# A nanobody interface with a Lachnospiraceae Fic family protein

## The target and its site

The target was a Fic family protein from Lachnospiraceae, represented by a sequence that may cover only one domain. The site comprised short strands and the loops and helices beside them. The binder was a nanobody of 119 residues.

Target sequence: MFGGGAILAFCSLPHSKAEIAEHCGYKSTKNFTKKYLRPLLDSGALNMTVPDKPNSRNQKYIAAHTK

Starting nanobody: QVQLQESGGGLVQAGGSLRLSCAASGTISSIYPMGWYRQAPGKQREWVAGIYSGGGTVYADFVKGRFTISRDNAKNTVFLQMNSLKPEDTAVYYCNRMGGYRAFKKNPWGKGTQVTVSS

Predicted complex (target, then binder):
């Protein structure tokens, strides 16, 4: 169940980039962000909890409940 | 260019209520999920609540059921009903579309609305 839906379901609670990548079985967060997180962030399906500092070490990602 | 106008803030005693309003461009509010954010003096701006175009809502943990986000799509307006207010809720409150860095770069923050909760 890898993909946008799996990420959104996991992020029904706030999670870090590393936690999301680990959940999805991805070895590196670098390409993971561009390929999987950025489209969700651009659409607004996924949201940064610290909007002014995209690379904050306290950054988490949160989504509304998905099917 | 997107316009965001927050209103409804004020001074209220602890335990009180306020209802915030956000007038947003019809394009942004009809396409994107909308959120409320806040910034207390000396702190980073932080996400408070979000509402998706399908009506789903999501809240930061510190809200603990005290706030309710809603929207009126016909008027392109988003609301934040704030109940059981605490002094730590004192902040400038902002609305914007939800998303990441590129979303906020293209959609500048409004001036916000001040909420002050006295003890």
């Amino acid at each position: 169940m890898f993909g946008g839906g799996a990420i959104l379901a996991f992020c029904s609670l706030p999670h870090s980039k590393a936690e999301i990548a680990e959940h999805c079985g991805y070895k590196s967060t670098k390409n993971f962000t561009k390929k999987y997180l950025r489209p969700l962030l651009d659409s607004g399906a996924l949201n940064m909890t610290v909007p002014d500092k995209p690379n904050s070490r306290n950054q988490k990602y949160i989504a509304a409940h998905t099917k | 260019q997107v316009q965001l106008q927050e209103s409804g803030g004020g001074l209220v005693q602890a335990g009180g209520s306020l209802r915030l309003s956000c007038a947003a461009s019809g394009t942004i509010s009809s396409i994107y999920p909308m959120g409320w954010y806040r910034q207390a003096p000396g702190k980073q701006r932080e996400w408070v609540a979000g509402i998706y175009s399908g009506g789903g809502t999501v809240y930061a943990d510190f809200v603990k059921g005290r706030f309710t986000i809603s929207r009126d799509n016909a008027k392109n307006t988003v609301f934040l009903q704030m109940n059981s207010l605490k002094p730590e809720d004192t902040a400038v409150y902002y609305c914007n579309r939800m998303g990441g860095y590129r979303a906020f770069k293209k959609n500048p923050w409004g001036k916000g609305t001040q909420v002050t909760v006295s003890s």

Residues are numbered sequentially along each chain, not by an antibody scheme. All structures and binding outcomes were predicted by computation, and none was measured.

In the starting model, the nanobody's framework supplied much of the interface. Its Y37 hydrogen-bonded to target N47, W47 paired backbone to backbone with target T49, and R45 formed a salt bridge with target D52. CDR2 lay against target I62 and A64, while CDR3 reached target L41, D42, N47 and M48. Each step was compared with the best design up to that point, called the parent.

## Contacts across the three loops

In step 1, the prediction was that, were the binder to take on Y52F, it would suffer a large loss of binding. Y52, in CDR2, had rested against target A64, and the variant could not be placed reliably. Phenylalanine lacks only the hydroxyl of tyrosine, which suggested that this polar group mattered, although the starting model showed no hydrogen bond from it.

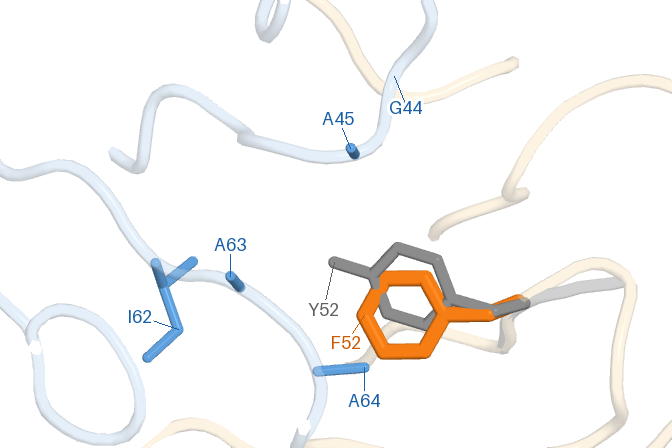
Y52F laid onto the parent's pose near target I62, A63 and A64, with the old side chain gray, the new one orange and target residues blue. Here and below, any dashes link polar atoms that lie close in one sampled model; the discussion ignores those that don't recur across predictions.

When introduced in step 2, P33L+F104N impaired predicted binding. P33 in CDR1 had grazed target G44, and F104 in CDR3 had lain against target P51. The pair removed both a backbone constraint and an aromatic contact, but with no dependable model of the complex, neither could be singled out.

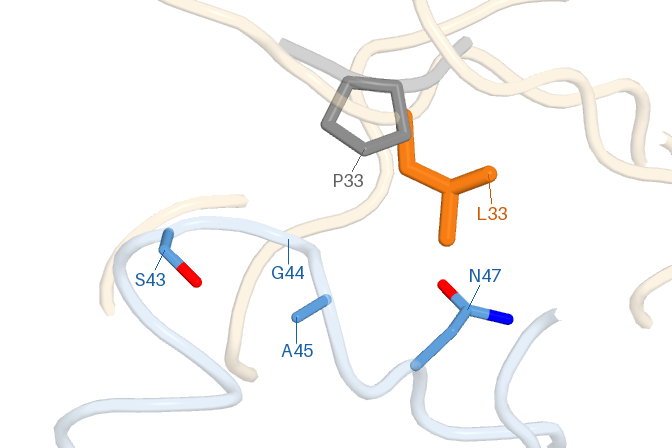
P33L laid onto the parent's pose near target G44 and N47.

Step 3, V58F+R97L, was computed to be a large regression from the parent. V58 in CDR2 had contacted target I62, and R97 in CDR3 had hydrogen-bonded to the backbone of target D42. No trustworthy arrangement emerged. Crowding by phenylalanine and leucine's inability to replace that bond were both plausible causes, and the starting design remained the parent.

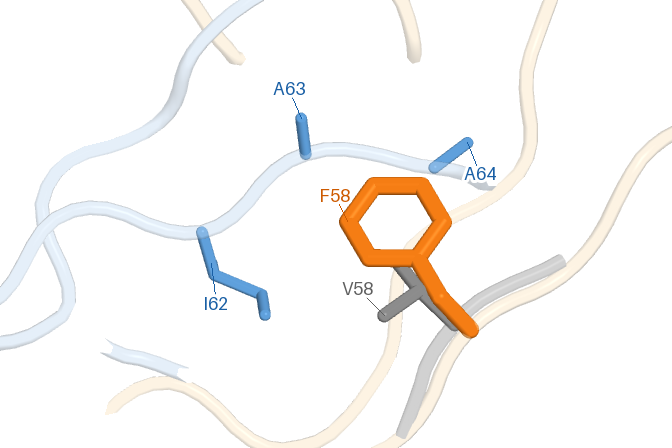
V58F laid onto the parent's pose beside target I62, A63 and A64.

The outcome of A103G, in step 4, was a large gain in predicted binding, and the variant became the parent. Neither residue at this CDR3 position touched the target steadily. Nearby, binder Y101 gained contact with target M48, while binder F104 left target P51. Glycine permits backbone angles that alanine disfavors and may have let the loop settle differently, but the contacts alone did not explain so large a gain.

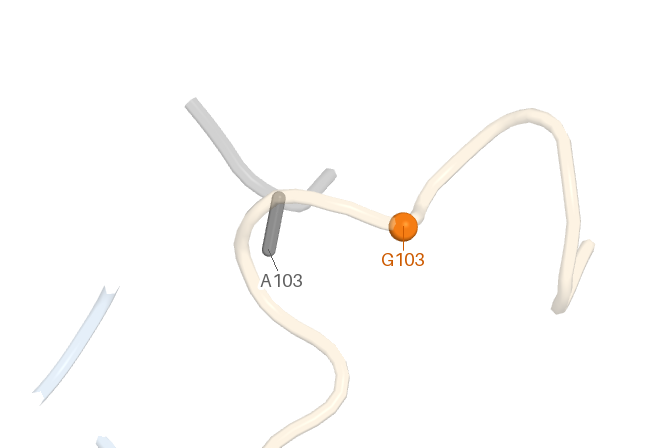
A103G, with no target residue close enough to be drawn.

## CDR3 and CDR2 on either side of the strands

Were the new parent to take on R102K, step 5 predicted, the result would be a loss of binding. R102 in CDR3 had formed a salt bridge with target D42, despite the like charge of target R38 nearby. Lysine still touched D42 but lost the bridge, while binder Y101 gained contact with target L41. Arginine's longer reach and broader charged group probably suited this carboxylate better.

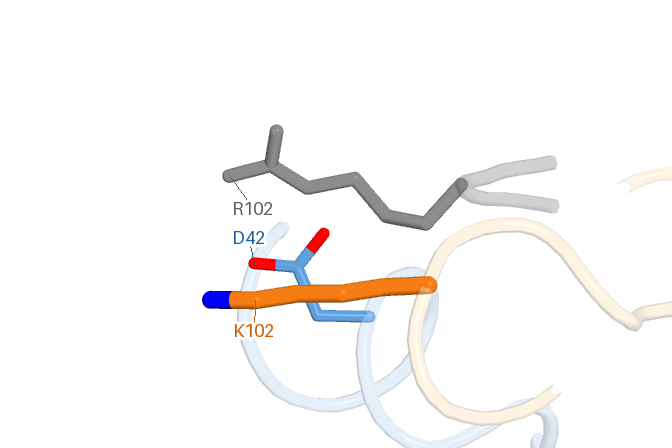
R102K beside target D42.

When introduced in step 6, Y52L+R102K severely impaired predicted binding, leaving no reliable placement. In this parent, binder Y52 hydrogen-bonded to the backbone of target A63 and lay along A64, H65 and T66. A leucine side chain could not make that bond. Because R102K alone had cost less, Y52L probably added to the damage.

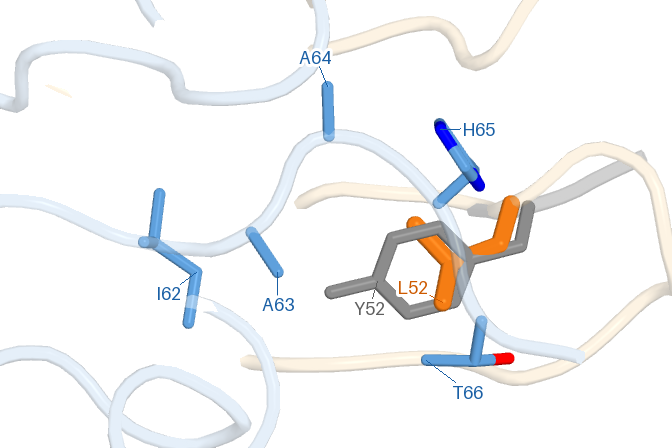
Y52L laid onto the parent's pose along target I62 to T66.

Step 7, G99N+Y101N in CDR3, was a large predicted regression. The backbone of G99 had hydrogen-bonded to target N47, whereas N99 only brushed target G44 and N47. Y101 had covered target M48 and P54, whereas N101 contacted target L41, paired with its backbone and hydrogen-bonded to D42. The new polar bonds apparently did not repay what was lost, though the two mutations' shares were unresolved.

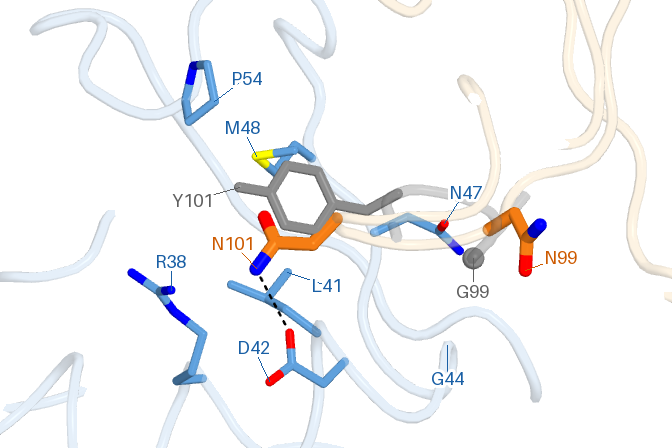
G99N+Y101N among target L41, D42, G44, N47, M48 and P54.

The outcome of Y52K+Y101V, in step 8, was no real change in predicted binding, and the parent was retained. K52 hydrogen-bonded to the backbone of target S12 instead of A63 and still touched A64 and T66. V101 gave up target M48 and P54 and scarcely reached D42. Elsewhere, binder S53 bonded to target H65 and binder F104 met target M48, while the framework's R45 and W47 lost packing against target D52 and I62, respectively. Gains and losses may have cancelled.

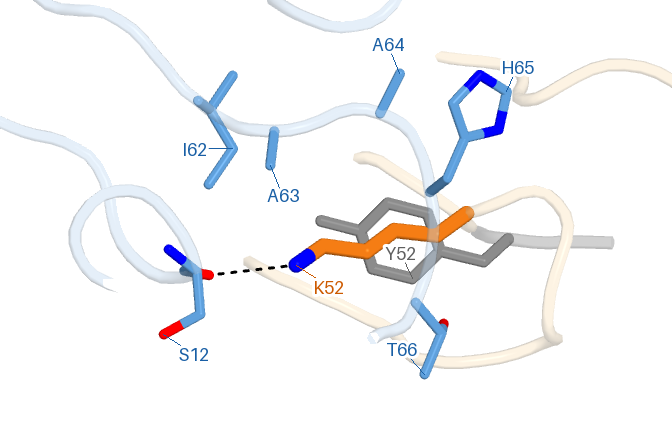
Y52K near target S12 and I62 to T66.

## CDR1 and the middle of CDR3

Were the binder to adopt P33F, according to step 9, predicted binding would fall sharply. The parent's P33 now sat against target A64, and the variant had no convincing bound arrangement. A large aromatic ring may not have fitted there, or CDR1 may have needed proline's rigidity.

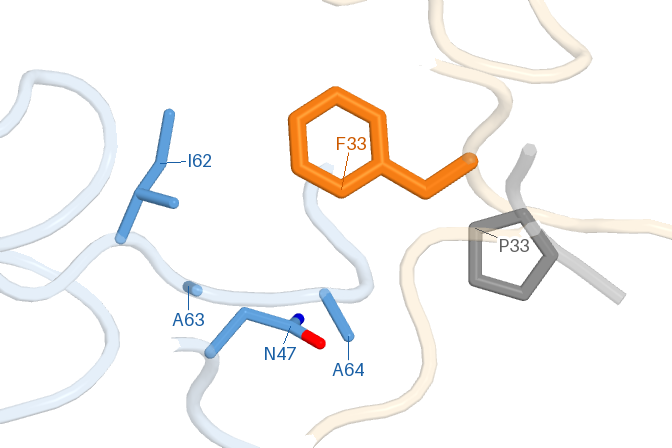
P33F near target N47, I62, A63 and A64.

When introduced in step 10, Y101W impaired modelled binding. Tryptophan kept tyrosine's contacts with target M48 and P54 and added one with R38. The larger ring thus reached more of the target without benefit, and the contacts did not explain the loss.

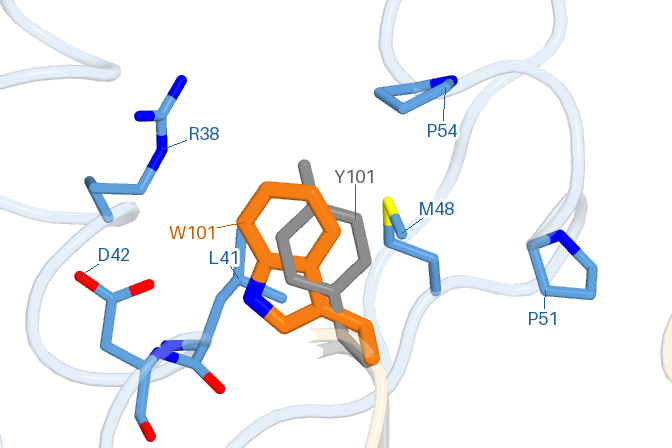
Y101W among target R38, M48 and P54.

Step 11, G99F, was computed to fall far below the parent. The backbone hydrogen bond to target N47 survived, but binder Y37 lost its own bond to N47, and binder W47 lost contact with target I62. Bulk at position 99 appeared to disturb the adjoining framework interface, consistent with the poor result of the pair containing G99N.

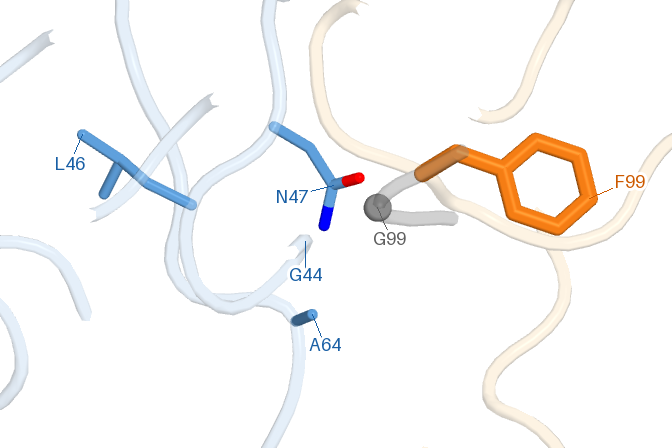
G99F beside target G44, L46, N47 and A64.

## The target's C-terminal segment

The outcome of Y52A, in step 12, was a large loss of predicted binding. Alanine retained only the contact with target H65, giving up A64, T66 and the backbone bond to A63. The binder shifted on the target, and its Y101 met target L41. A methyl group was presumably too short and too nonpolar to hold this segment.

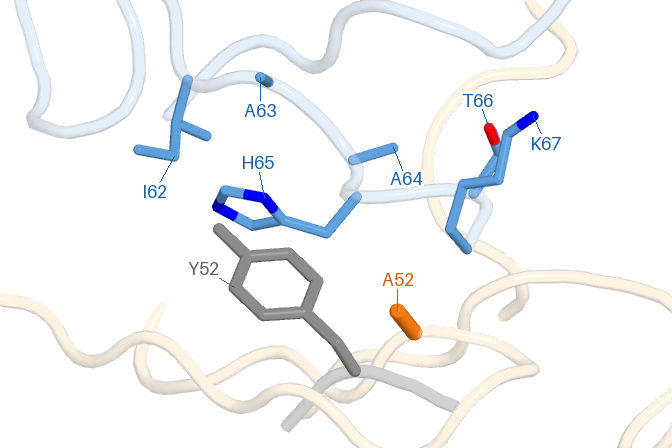
Y52A along target I62 to K67.

Were the binder to carry Y52M instead, step 13 predicted, the loss would again be large. Methionine lay against target A64 and H65 but lost T66 and the bond to A63. Binder Y101 gained contact with target L41 and hydrogen bonds to target N47 and the M48 backbone, without rescuing the design. Hydrophobic length alone therefore seemed insufficient at position 52.

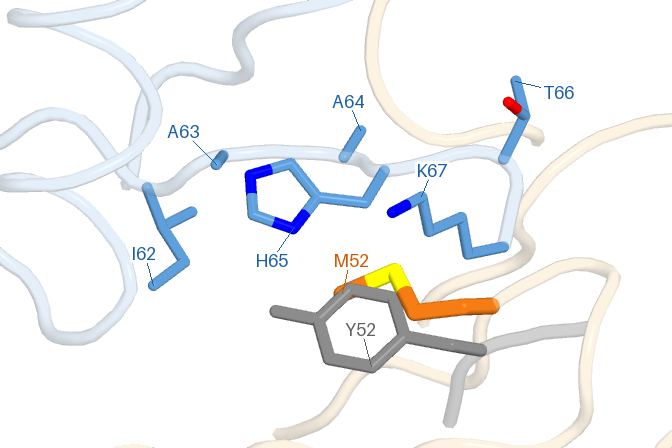
Y52M along target I62 to K67.

When introduced in step 14, P33H greatly impaired predicted binding. Proline had contacted target A64, whereas the histidine variant could not be positioned with confidence. A polar ring fared as poorly as phenylalanine, pointing to size or backbone shape as the likely constraint.

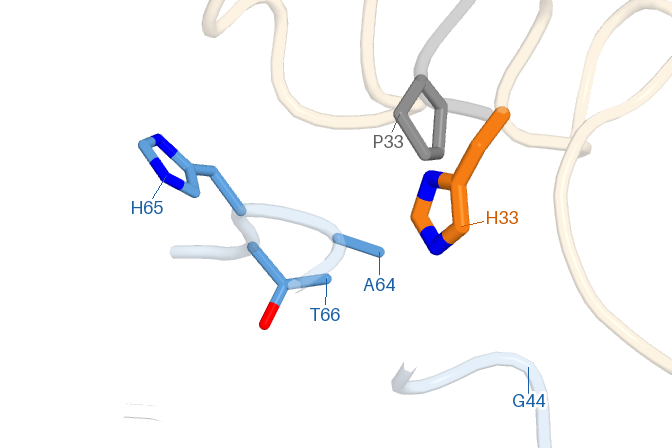
P33H near target G44, A64, H65 and T66.

Step 15, Y52R, was a predicted improvement and supplied the new parent. Arginine preserved the contacts with target A64, H65 and T66 and hydrogen-bonded to the backbones of both A63 and S12. It thus combined the bond made by tyrosine with the one made by lysine. Its long stem and several hydrogen-bond donors probably accounted for the gain, a reading that also fitted the losses with phenylalanine, leucine, alanine and methionine, whose side chains have no such donor.

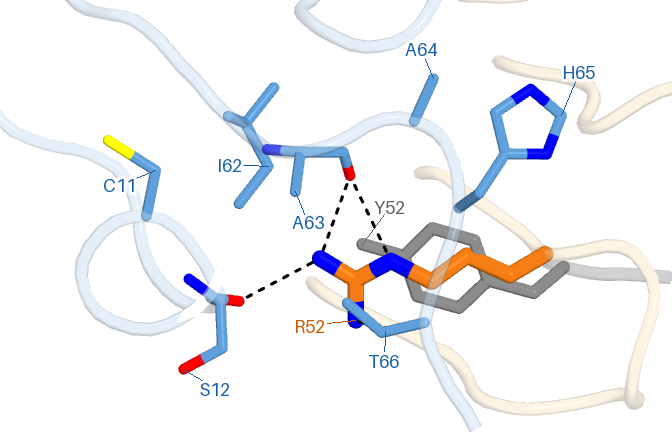
Y52R with target S12, A63, A64, H65 and T66.

## The edges of the interface

The outcome of I31S, in step 16, was essentially unchanged predicted binding, and it was not carried forward. Neither residue at this CDR1 position made a lasting target contact, although binder Y32 gained one with target H65. Exchanging a hydrophobic side chain for a small polar one seemed to matter little here.

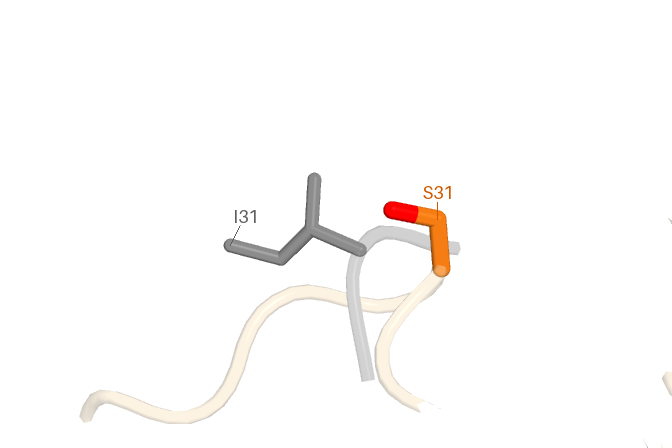
I31S, with the old binder laid onto the new pose and no target residue close enough to be drawn.

Were this parent to take on Y101W, step 17 predicted, binding would stay about the same. Y101 now touched only target M48, whereas tryptophan also reached R38, L41 and P54, and binder F104 met target D42. The mutation had been harmful before Y52R, so its effect appeared to depend on the background. In neither case did the extra contacts help, and tyrosine was kept.

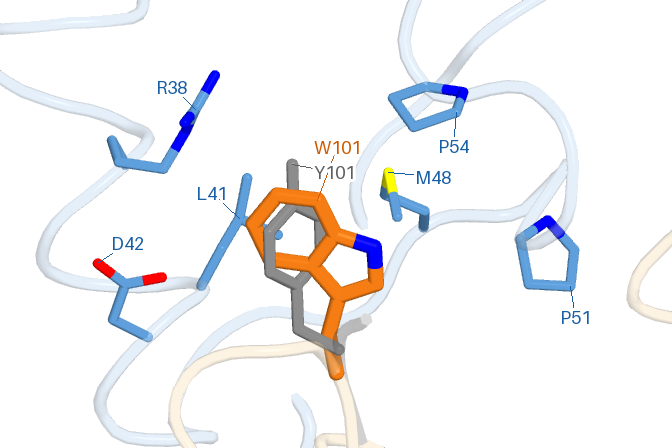
Y101W among target R38, L41, M48 and P54.

When introduced in step 18, V58L strongly impaired computed binding. Leucine contacted target I62 as valine had, and the backbone of binder G103 gained a hydrogen bond to target D42, so the contacts offered no explanation. Together with the pair containing V58F, the result suggested a preference for the compact, beta-branched valine.

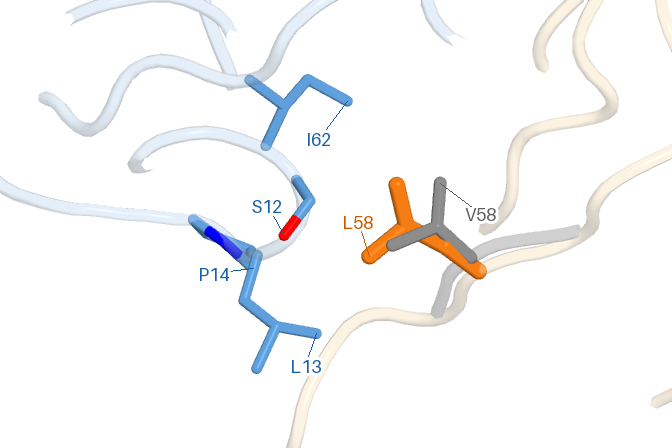
V58L near target S12, L13, P14 and I62.

Step 19, G56N+F104G, was a predicted improvement on the parent and was retained. In CDR2, N56 rested against target T66, where glycine had made no steady contact, and binder R52 added packing against target S12. In CDR3, neither F104 nor G104 touched the target consistently. The gain could have come from fuller CDR2 packing, a freer CDR3 or both, since neither mutation was tested alone.

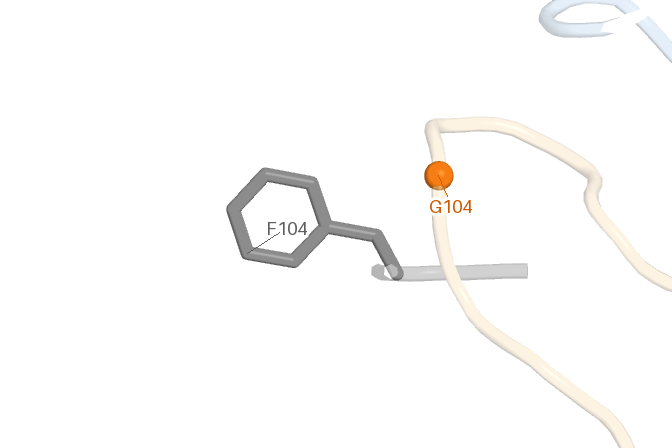
F104G, with no target residue close enough to be drawn.

## The interface as a whole

The best design carried Y52R+G56N+A103G+F104G. It was predicted to bind far better than the starting nanobody, and its interface was modelled with confidence.

Final nanobody: QVQLQESGGGLVQAGGSLRLSCAASGTISSIYPMGWYRQAPGKQREWVAGIRSGGNTVYADFVKGRFTISRDNAKNTVFLQMNSLKPEDTAVYYCNRMGGYRGGKKNPWGKGTQVTVSS

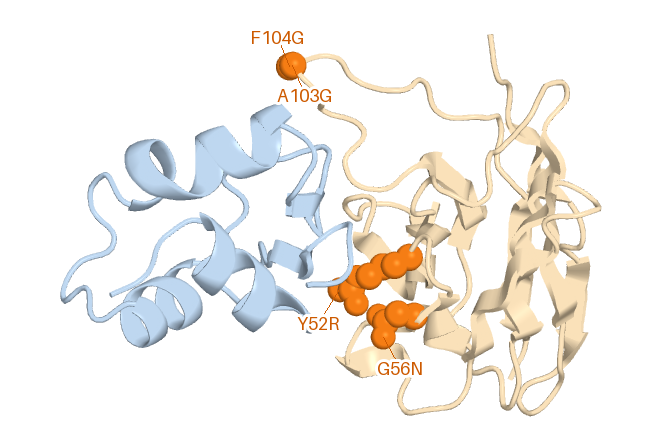
The whole final complex, with the target pale blue, the binder pale orange and side chains that differ from the start shown as orange spheres.

The favored design rested on a framework surface that was never mutated, so its side-chain preferences remained untested. Binder Y37 bonded to target N47 and, with W109, contacted target P51. Binder W47 lay against target P14, T49 and I62, and binder Q44 against target V50 and K53. Salt bridges joined binder R45 to target D52 and binder D61 to target K60.

In the loops, the predictions favored a long hydrogen-bond donor at binder position 52, with arginine the best tried, linking the backbones of target S12 and A63. They favored compact residues nearby: proline at 33 against target A64 and H65, and valine at 58 against target L13 and I62. In CDR3 they preferred glycine at 99 and 103, whose backbones in the final model bonded to target N47 and D42, respectively, and arginine over lysine at 102. Tyrosine sufficed at 101 against target M48, and binder N56 and G104 were supported only as a pair. The changes to avoid, on these predictions, were nonpolar side chains at 52, added bulk at 33, 58 or 99, and enlargement of 101 merely to touch more of the target.